# Designing a minibinder against FliJ

The target is the flagellar export protein FliJ from Sphingomonadales.

Target sequence: MTNLAERRSRIVRVRQMEHRVARAKLATAEAALANLDRISGRLSGLRASLKPDAERTTGLALKSMAEMALRLDTAQNDLAAPIRGAEHDRVRSIAERLAAKTREEGAEKLREQAMRSESYEQTRRADANRPFRKRPSPLGGVK

Starting binder sequence: MTIDELLDELEKILIDLIKFATSLNKDKKEAKKYKKRVKKLLKLVQKAKKALKKDDDDDDDVFLILVNFFRYGFKDLVDFAVKAAKKKAEDAA

All structures and binding effects here are computed predictions, not measurements.

## Phe20Tyr and Lys75Asn

Is a binder carrying Phe20Tyr and Lys75Asn predicted to improve on the starting design?

Yes, it is an improvement, and it becomes the baseline. In the binder's first helix, Tyr20 lies against target Asn35 and Leu36, as Phe20 did. In the fourth helix, Lys75 only grazed target Arg71, whereas Asn75 rests against it and hydrogen-bonds to its backbone. That bond and the removal of a positive charge near an arginine are plausible benefits, though neither substitution is tested alone.

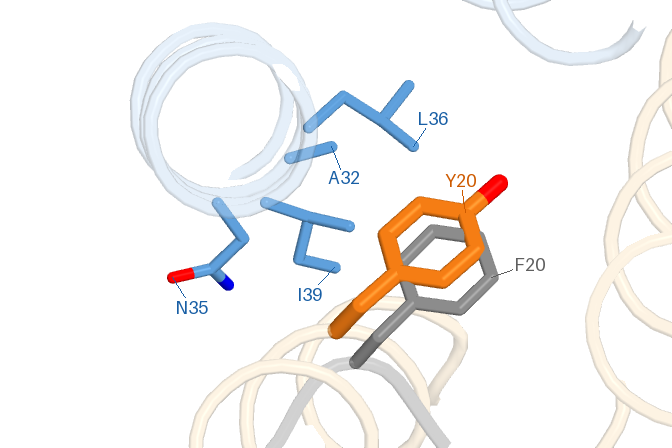
Phe20Tyr near target Asn35 and Leu36, with the old side chain in gray, the new one in orange and target residues in blue. In every panel, a dashed line is a polar contact in that particular model; the text goes by what most predictions agree on, which may be fewer bonds.

## Ser23Ala and Phe70Tyr

Do Ser23Ala and Phe70Tyr help or hurt predicted binding?

They hurt badly, leaving no reliable binding pose. In the baseline, Ser23 of the first helix touches target Ala32, and Phe70 of the third nestles among target Met68, Arg71 and Leu72. Tyrosine's hydroxyl may be hard to accommodate in this largely greasy patch.

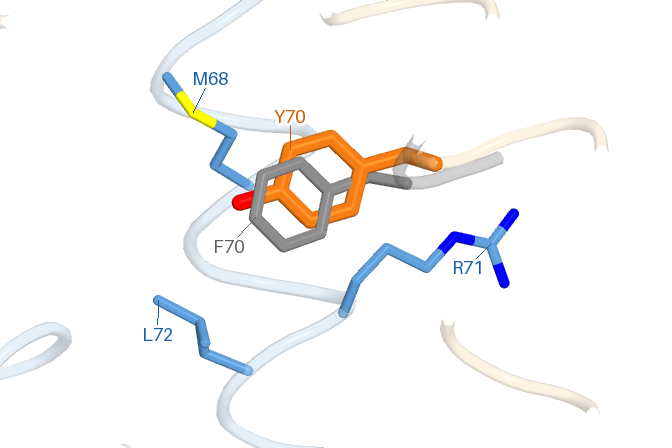
Phe70Tyr overlaid on the baseline pose, beside target Met68, Arg71 and Leu72.

## Leu10Tyr and Arg71Leu

The variant with Leu10Tyr and Arg71Leu is expected to bind better than the baseline. Agree or disagree?

Disagree; it is predicted to bind far worse, with no trustworthy placement. Binder Leu10, in the first helix, lightly brushes target Leu46, and tyrosine may be too bulky there. Binder Arg71, in the third helix, forms a salt bridge with target Glu67. Leucine removes a possible repulsion from the target's own Arg71, but cannot keep that bridge.

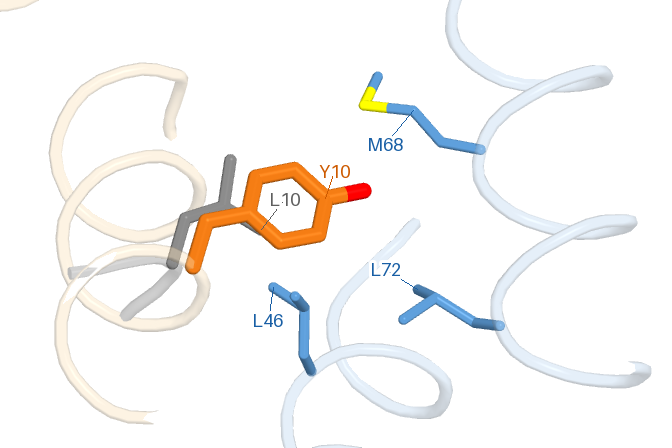
Leu10Tyr overlaid on the baseline pose, near target Leu46, Met68 and Leu72.

## Leu6Glu and Val67Ser

How do Leu6Glu and Val67Ser change predicted binding?

They erode it severely, and the binder's position becomes uncertain. Leu6, in the first helix, sits against target Leu46 and Met68, while Val67, in the third, meets target Ser64. Both substitutions take away nonpolar surface, and glutamate may be costly to shield from water beside Leu46.

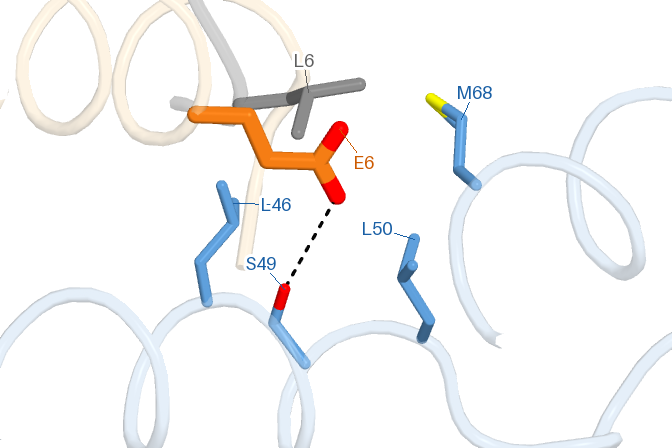
Leu6Glu with target Leu46, Ser49, Leu50 and Met68.

## Leu6Lys and Lys19Gly

Does the variant with Leu6Lys and Lys19Gly beat the baseline in predicted binding?

Yes, and both substitutions carry forward. Lys6 gives up leucine's contact with target Met68 but keeps Leu46, and it reaches target Ser49, hydrogen-bonding to its backbone. Unlike glutamate, lysine has a long hydrocarbon stem tipped with a hydrogen-bond donor, which may explain the fit.

Further along the first helix, Lys19 made a backbone hydrogen bond to target Asn35 but held a positive charge near target Arg38. Gly19 has no lasting target contact, so relief of that repulsion may also contribute.

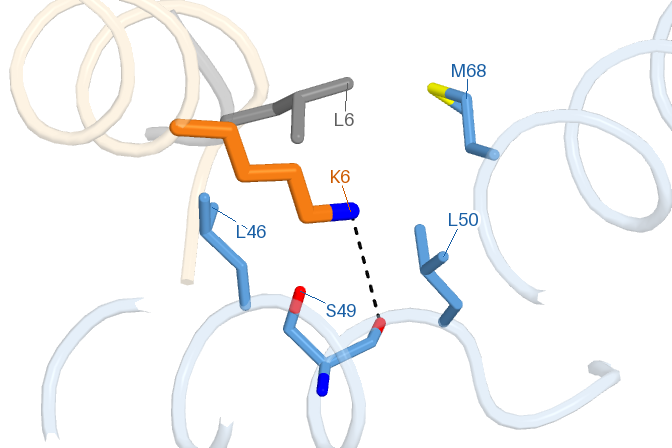
Leu6Lys with target Leu46, Ser49, Leu50 and Met68.

## Leu17Phe and Phe70His

Say whether Leu17Phe and Phe70His are expected to help or hurt binding.

They hurt greatly, and no dependable complex emerges. Leu17, in the binder's first helix, rests on target Ile39, where a phenyl ring could cause crowding. Histidine at 70 offers target Met68 and Leu72 a smaller, more polar ring than phenylalanine. Either could be responsible.

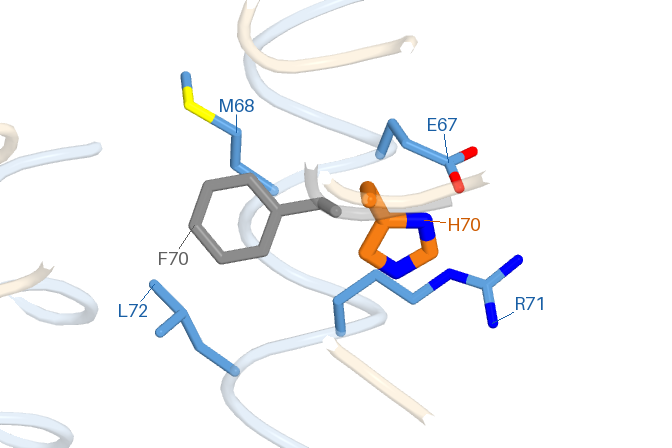
Phe70His overlaid on the baseline pose, with target Glu67, Met68, Arg71 and Leu72.

## Asp16His and Phe63Ser

Asp16His and Phe63Ser together make a better predicted binder. Agree or disagree?

Disagree; the variant is predicted to bind worse. Asp16, in the first helix, forms salt bridges with target Arg38 and Arg42. His16 hydrogen-bonds to target Asn35 and lies against Arg38 and Ile39, but loses those bridges. In the third helix, Phe63 covers target Leu60, Ala61 and Ser64, whereas Ser63 only skims Ser64. The new contacts apparently cannot repay the lost charge pairing and nonpolar cover.

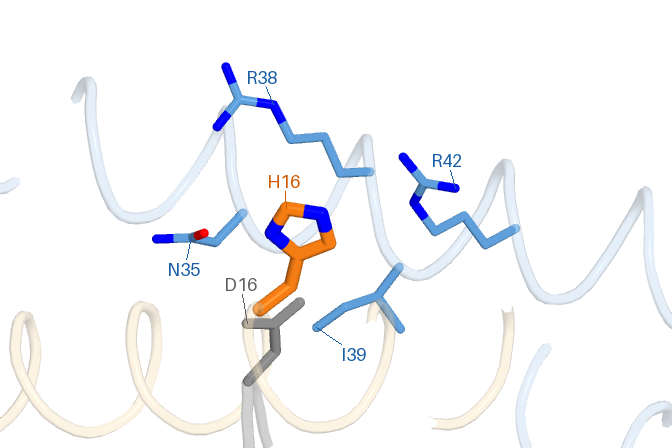
Asp16His with target Asn35, Arg38, Ile39 and Arg42.

## Met1Ala and Tyr20His

What do Met1Ala and Tyr20His do to predicted binding?

They weaken it sharply, leaving the pose unresolved. Met1, at the binder's tip, touches target Ser49, which alanine may be too short to reach. Tyr20 leans on target Leu36, and histidine's smaller polar ring is probably a poorer partner for leucine.

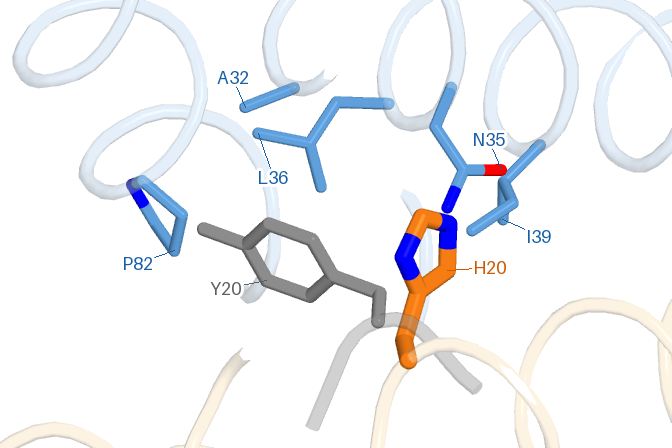
Tyr20His overlaid on the baseline pose, with target Ala32, Asn35, Leu36 and Ile39.

## Ile13His and Arg71Lys

Is the variant with Ile13His and Arg71Lys a predicted improvement on the baseline?

No, it is a large step backward, without a credible pose. Ile13, in the first helix, fits against target Arg42 and Leu43, where histidine changes both shape and polarity. Lysine at binder position 71 keeps the positive charge, but may not reproduce arginine's reach and geometry toward target Glu67.

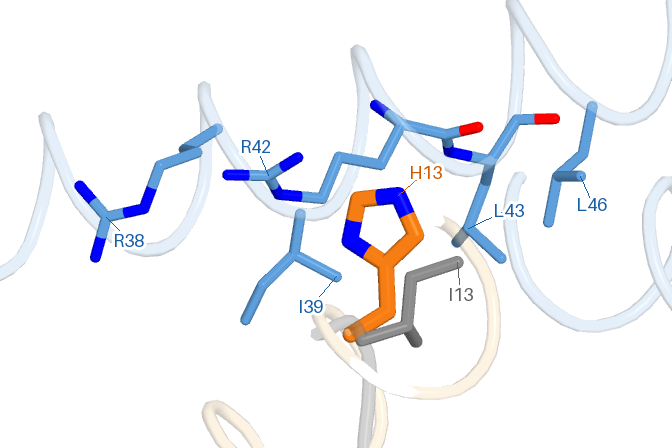
Ile13His overlaid on the baseline pose, near target Ile39, Arg42, Leu43 and Leu46.

## Ile13Phe and Leu64Lys

Are Ile13Phe and Leu64Lys predicted to help or hurt?

They hurt a great deal, and the binder has no settled placement. Phenylalanine keeps position 13 nonpolar, but like histidine it puts a ring where isoleucine fits target Arg42 and Leu43. Leu64, in the third helix, touches target Leu60, so lysine brings a charge to a contact between leucines. Crowding, charge or both could account for the result.

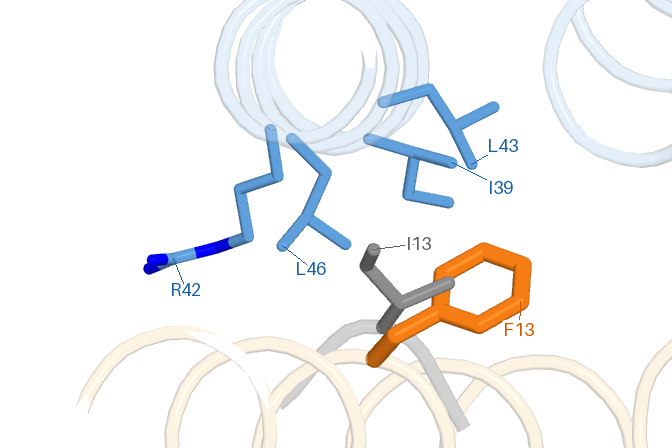
Ile13Phe overlaid on the baseline pose, with target Ile39, Arg42, Leu43 and Leu46.

## Ser23Ala and Leu77Val

The variant with Ser23Ala and Leu77Val is predicted to outdo the baseline. Agree or disagree?

Agree; it is predicted to bind better and becomes the new baseline. Neither position 23 nor position 77, in the fourth helix, has a persistent target contact before or after, so direct contacts do not explain the gain. The helices may settle differently: binder Asp16 gains a backbone hydrogen bond to target Asn35, Phe74 reaches target Leu72 and Asn75 reaches target Thr74, while binder Leu66 leaves target Met68. That Ala23 is tolerated here points to Phe70Tyr as the likelier problem in their earlier pairing.

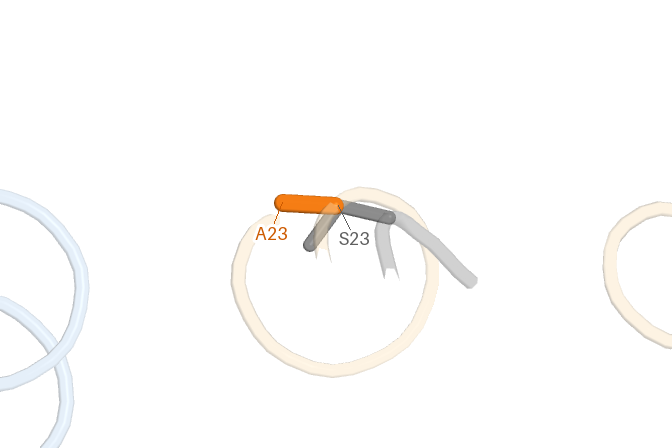
Ser23Ala, with no target residue close enough to be drawn.

## Leu44Lys and Phe74Leu

How is binding expected to respond to Leu44Lys and Phe74Leu?

It is expected to fall steeply. Phe74, in the fourth helix, spans target Leu43, Leu72 and Ala75. Leu74 keeps Leu72 and Ala75 and picks up target Arg71, but loses Leu43, suggesting that the ring is needed to bridge these separate stretches of the target. Position 44, in the second helix, has no sustained target contact as either residue, though lysine could disturb the binder's fold.

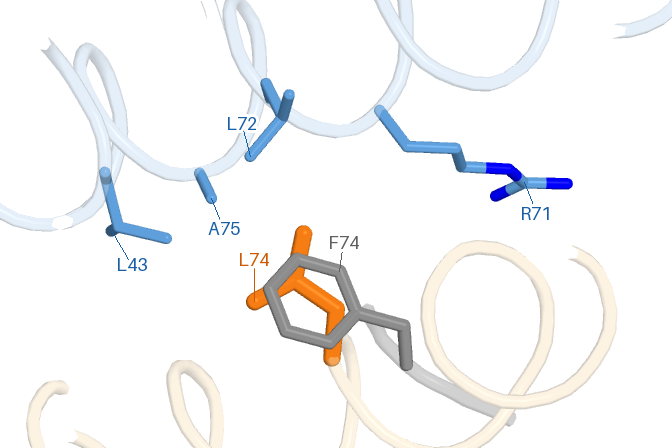
Phe74Leu with target Leu43, Arg71, Leu72 and Ala75.

## Leu64Arg and Val78Leu

Do Leu64Arg and Val78Leu improve on the baseline's predicted binding?

No, they are a major setback. Arg64 only brushes target Leu60, where leucine sat snugly. In the fourth helix, Val78 touches target Ala75 and Leu79, but the larger Leu78 keeps only Ala75. Binder Phe74 also loses target Leu43, and Asn75 loses its hydrogen bond to the backbone of target Arg71, which suggests the fourth helix is nudged out of place.

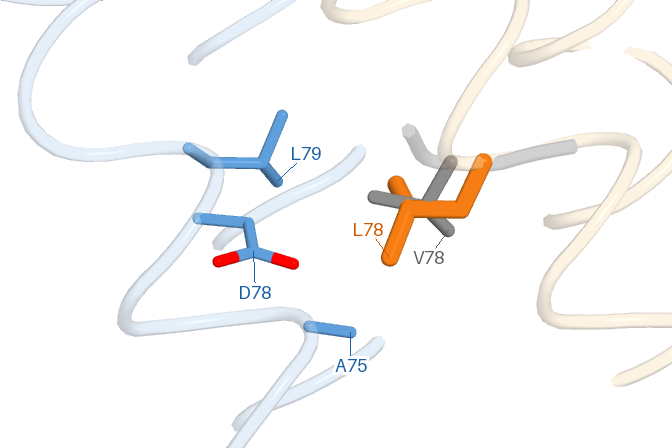
Val78Leu with target Ala75, Asp78 and Leu79.

## Phe74Leu and Ala85Leu

Say whether Phe74Leu and Ala85Leu help or hurt the modelled binding.

They hurt heavily, and no convincing pose remains. The binder again loses the ring that spans target Leu43, Leu72 and Ala75. Ala85, later in the fourth helix, lies against target Pro82, where leucine may not have room. Both Leu74 variants fare poorly, which implicates that substitution without isolating it.

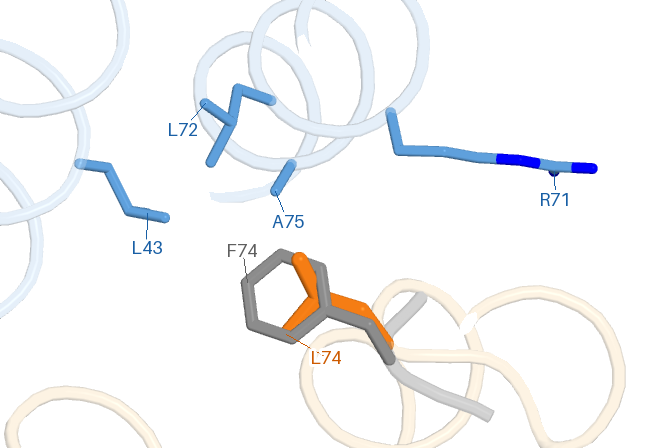
Phe74Leu, from the variant that also carries Ala85Leu, with target Leu43, Arg71, Leu72 and Ala75.

## Tyr20Asn and Arg71Lys

Tyr20Asn and Arg71Lys give stronger predicted binding than the baseline. Agree or disagree?

Disagree; predicted binding is much weaker. Asn20 hydrogen-bonds to target Asn35 but abandons tyrosine's contact with Leu36. Binder Lys71 still touches target Glu67 and no longer sits close to the positive charges of target Lys63 and Arg71, but the salt bridge is gone. An exposed hydrogen bond and reduced repulsion seem poor compensation for these losses.

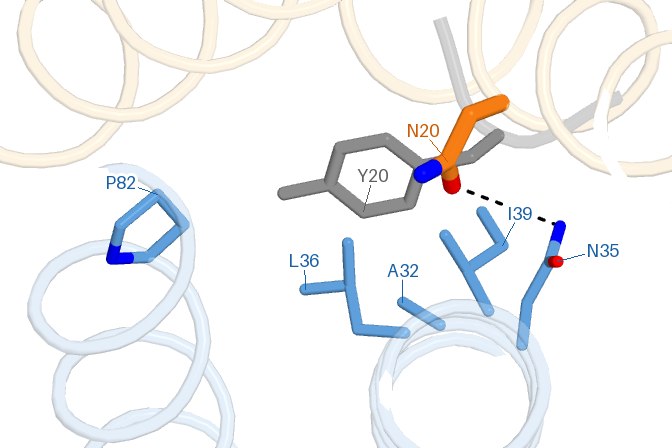
Tyr20Asn with target Ala32, Asn35, Leu36 and Ile39.

## Met1Leu and Phe70Leu

What effect do Met1Leu and Phe70Leu have on predicted binding?

They erode it substantially. Leu1 touches target Ser49 just as methionine did. Leu70, however, keeps only Met68 from the target patch of Met68, Arg71 and Leu72, and binder Phe74 loses target Leu72 too. Position 70 is therefore the likelier cause: greasiness alone seems insufficient without the broad, flat ring.

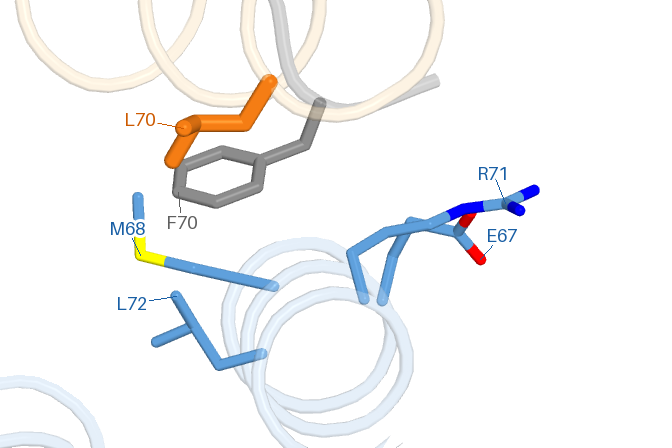
Phe70Leu with target Glu67, Met68, Arg71 and Leu72.

## What FliJ wants from a binder

The best design overall carries Leu6Lys, Lys19Gly, Phe20Tyr, Ser23Ala, Lys75Asn and Leu77Val. It is predicted to bind far better than the starting design, with a confidently modelled interface.

Final binder sequence: MTIDEKLDELEKILIDLIGYATALNKDKKEAKKYKKRVKKLLKLVQKAKKALKKDDDDDDDVFLILVNFFRYGFNDVVDFAVKAAKKKAEDAA

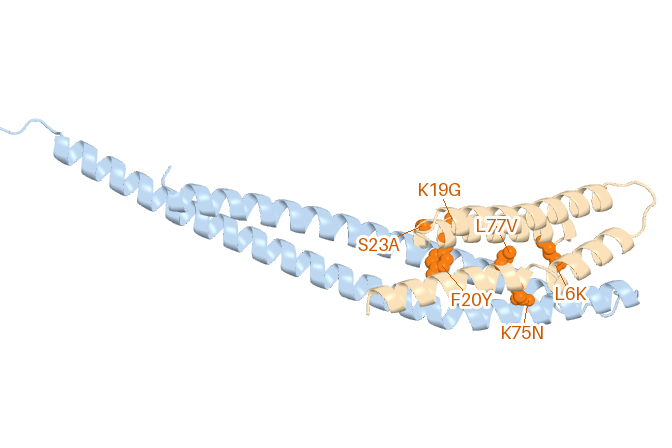
The final complex, with the target in pale blue, the binder in pale orange and side chains that differ from the start as orange spheres.

The predictions favor an interface carried by the binder's first, third and fourth helices, although the paired substitutions leave each position's role an inference. Phenylalanines at 70 and 74 suit the target's patch of Leu43, Met68, Leu72 and Ala75. Phe63 and Leu64 cover target Leu60, and a large aromatic at 20 meets target Leu36. Aliphatic side chains fit at 10, 13 and 17, against target Leu46, Leu43 and Ile39, with compact ones at 67, 78 and 85.

Around this core, the predictions favor Asp16 facing target Arg38 and Arg42, and arginine at 71 facing target Glu67. Lys6 lies along target Leu46, and Asn75 reaches the backbone of target Arg71. The improved variants also drop the lysines at 19 and 75 that sat near target arginines.

The predictions argue against shrinking the aromatic anchors or making Phe63, Phe70 or Phe74 more polar, enlarging the snug aliphatic residues, placing a positive charge at 64, and giving up the salt bridges at 16 and 71.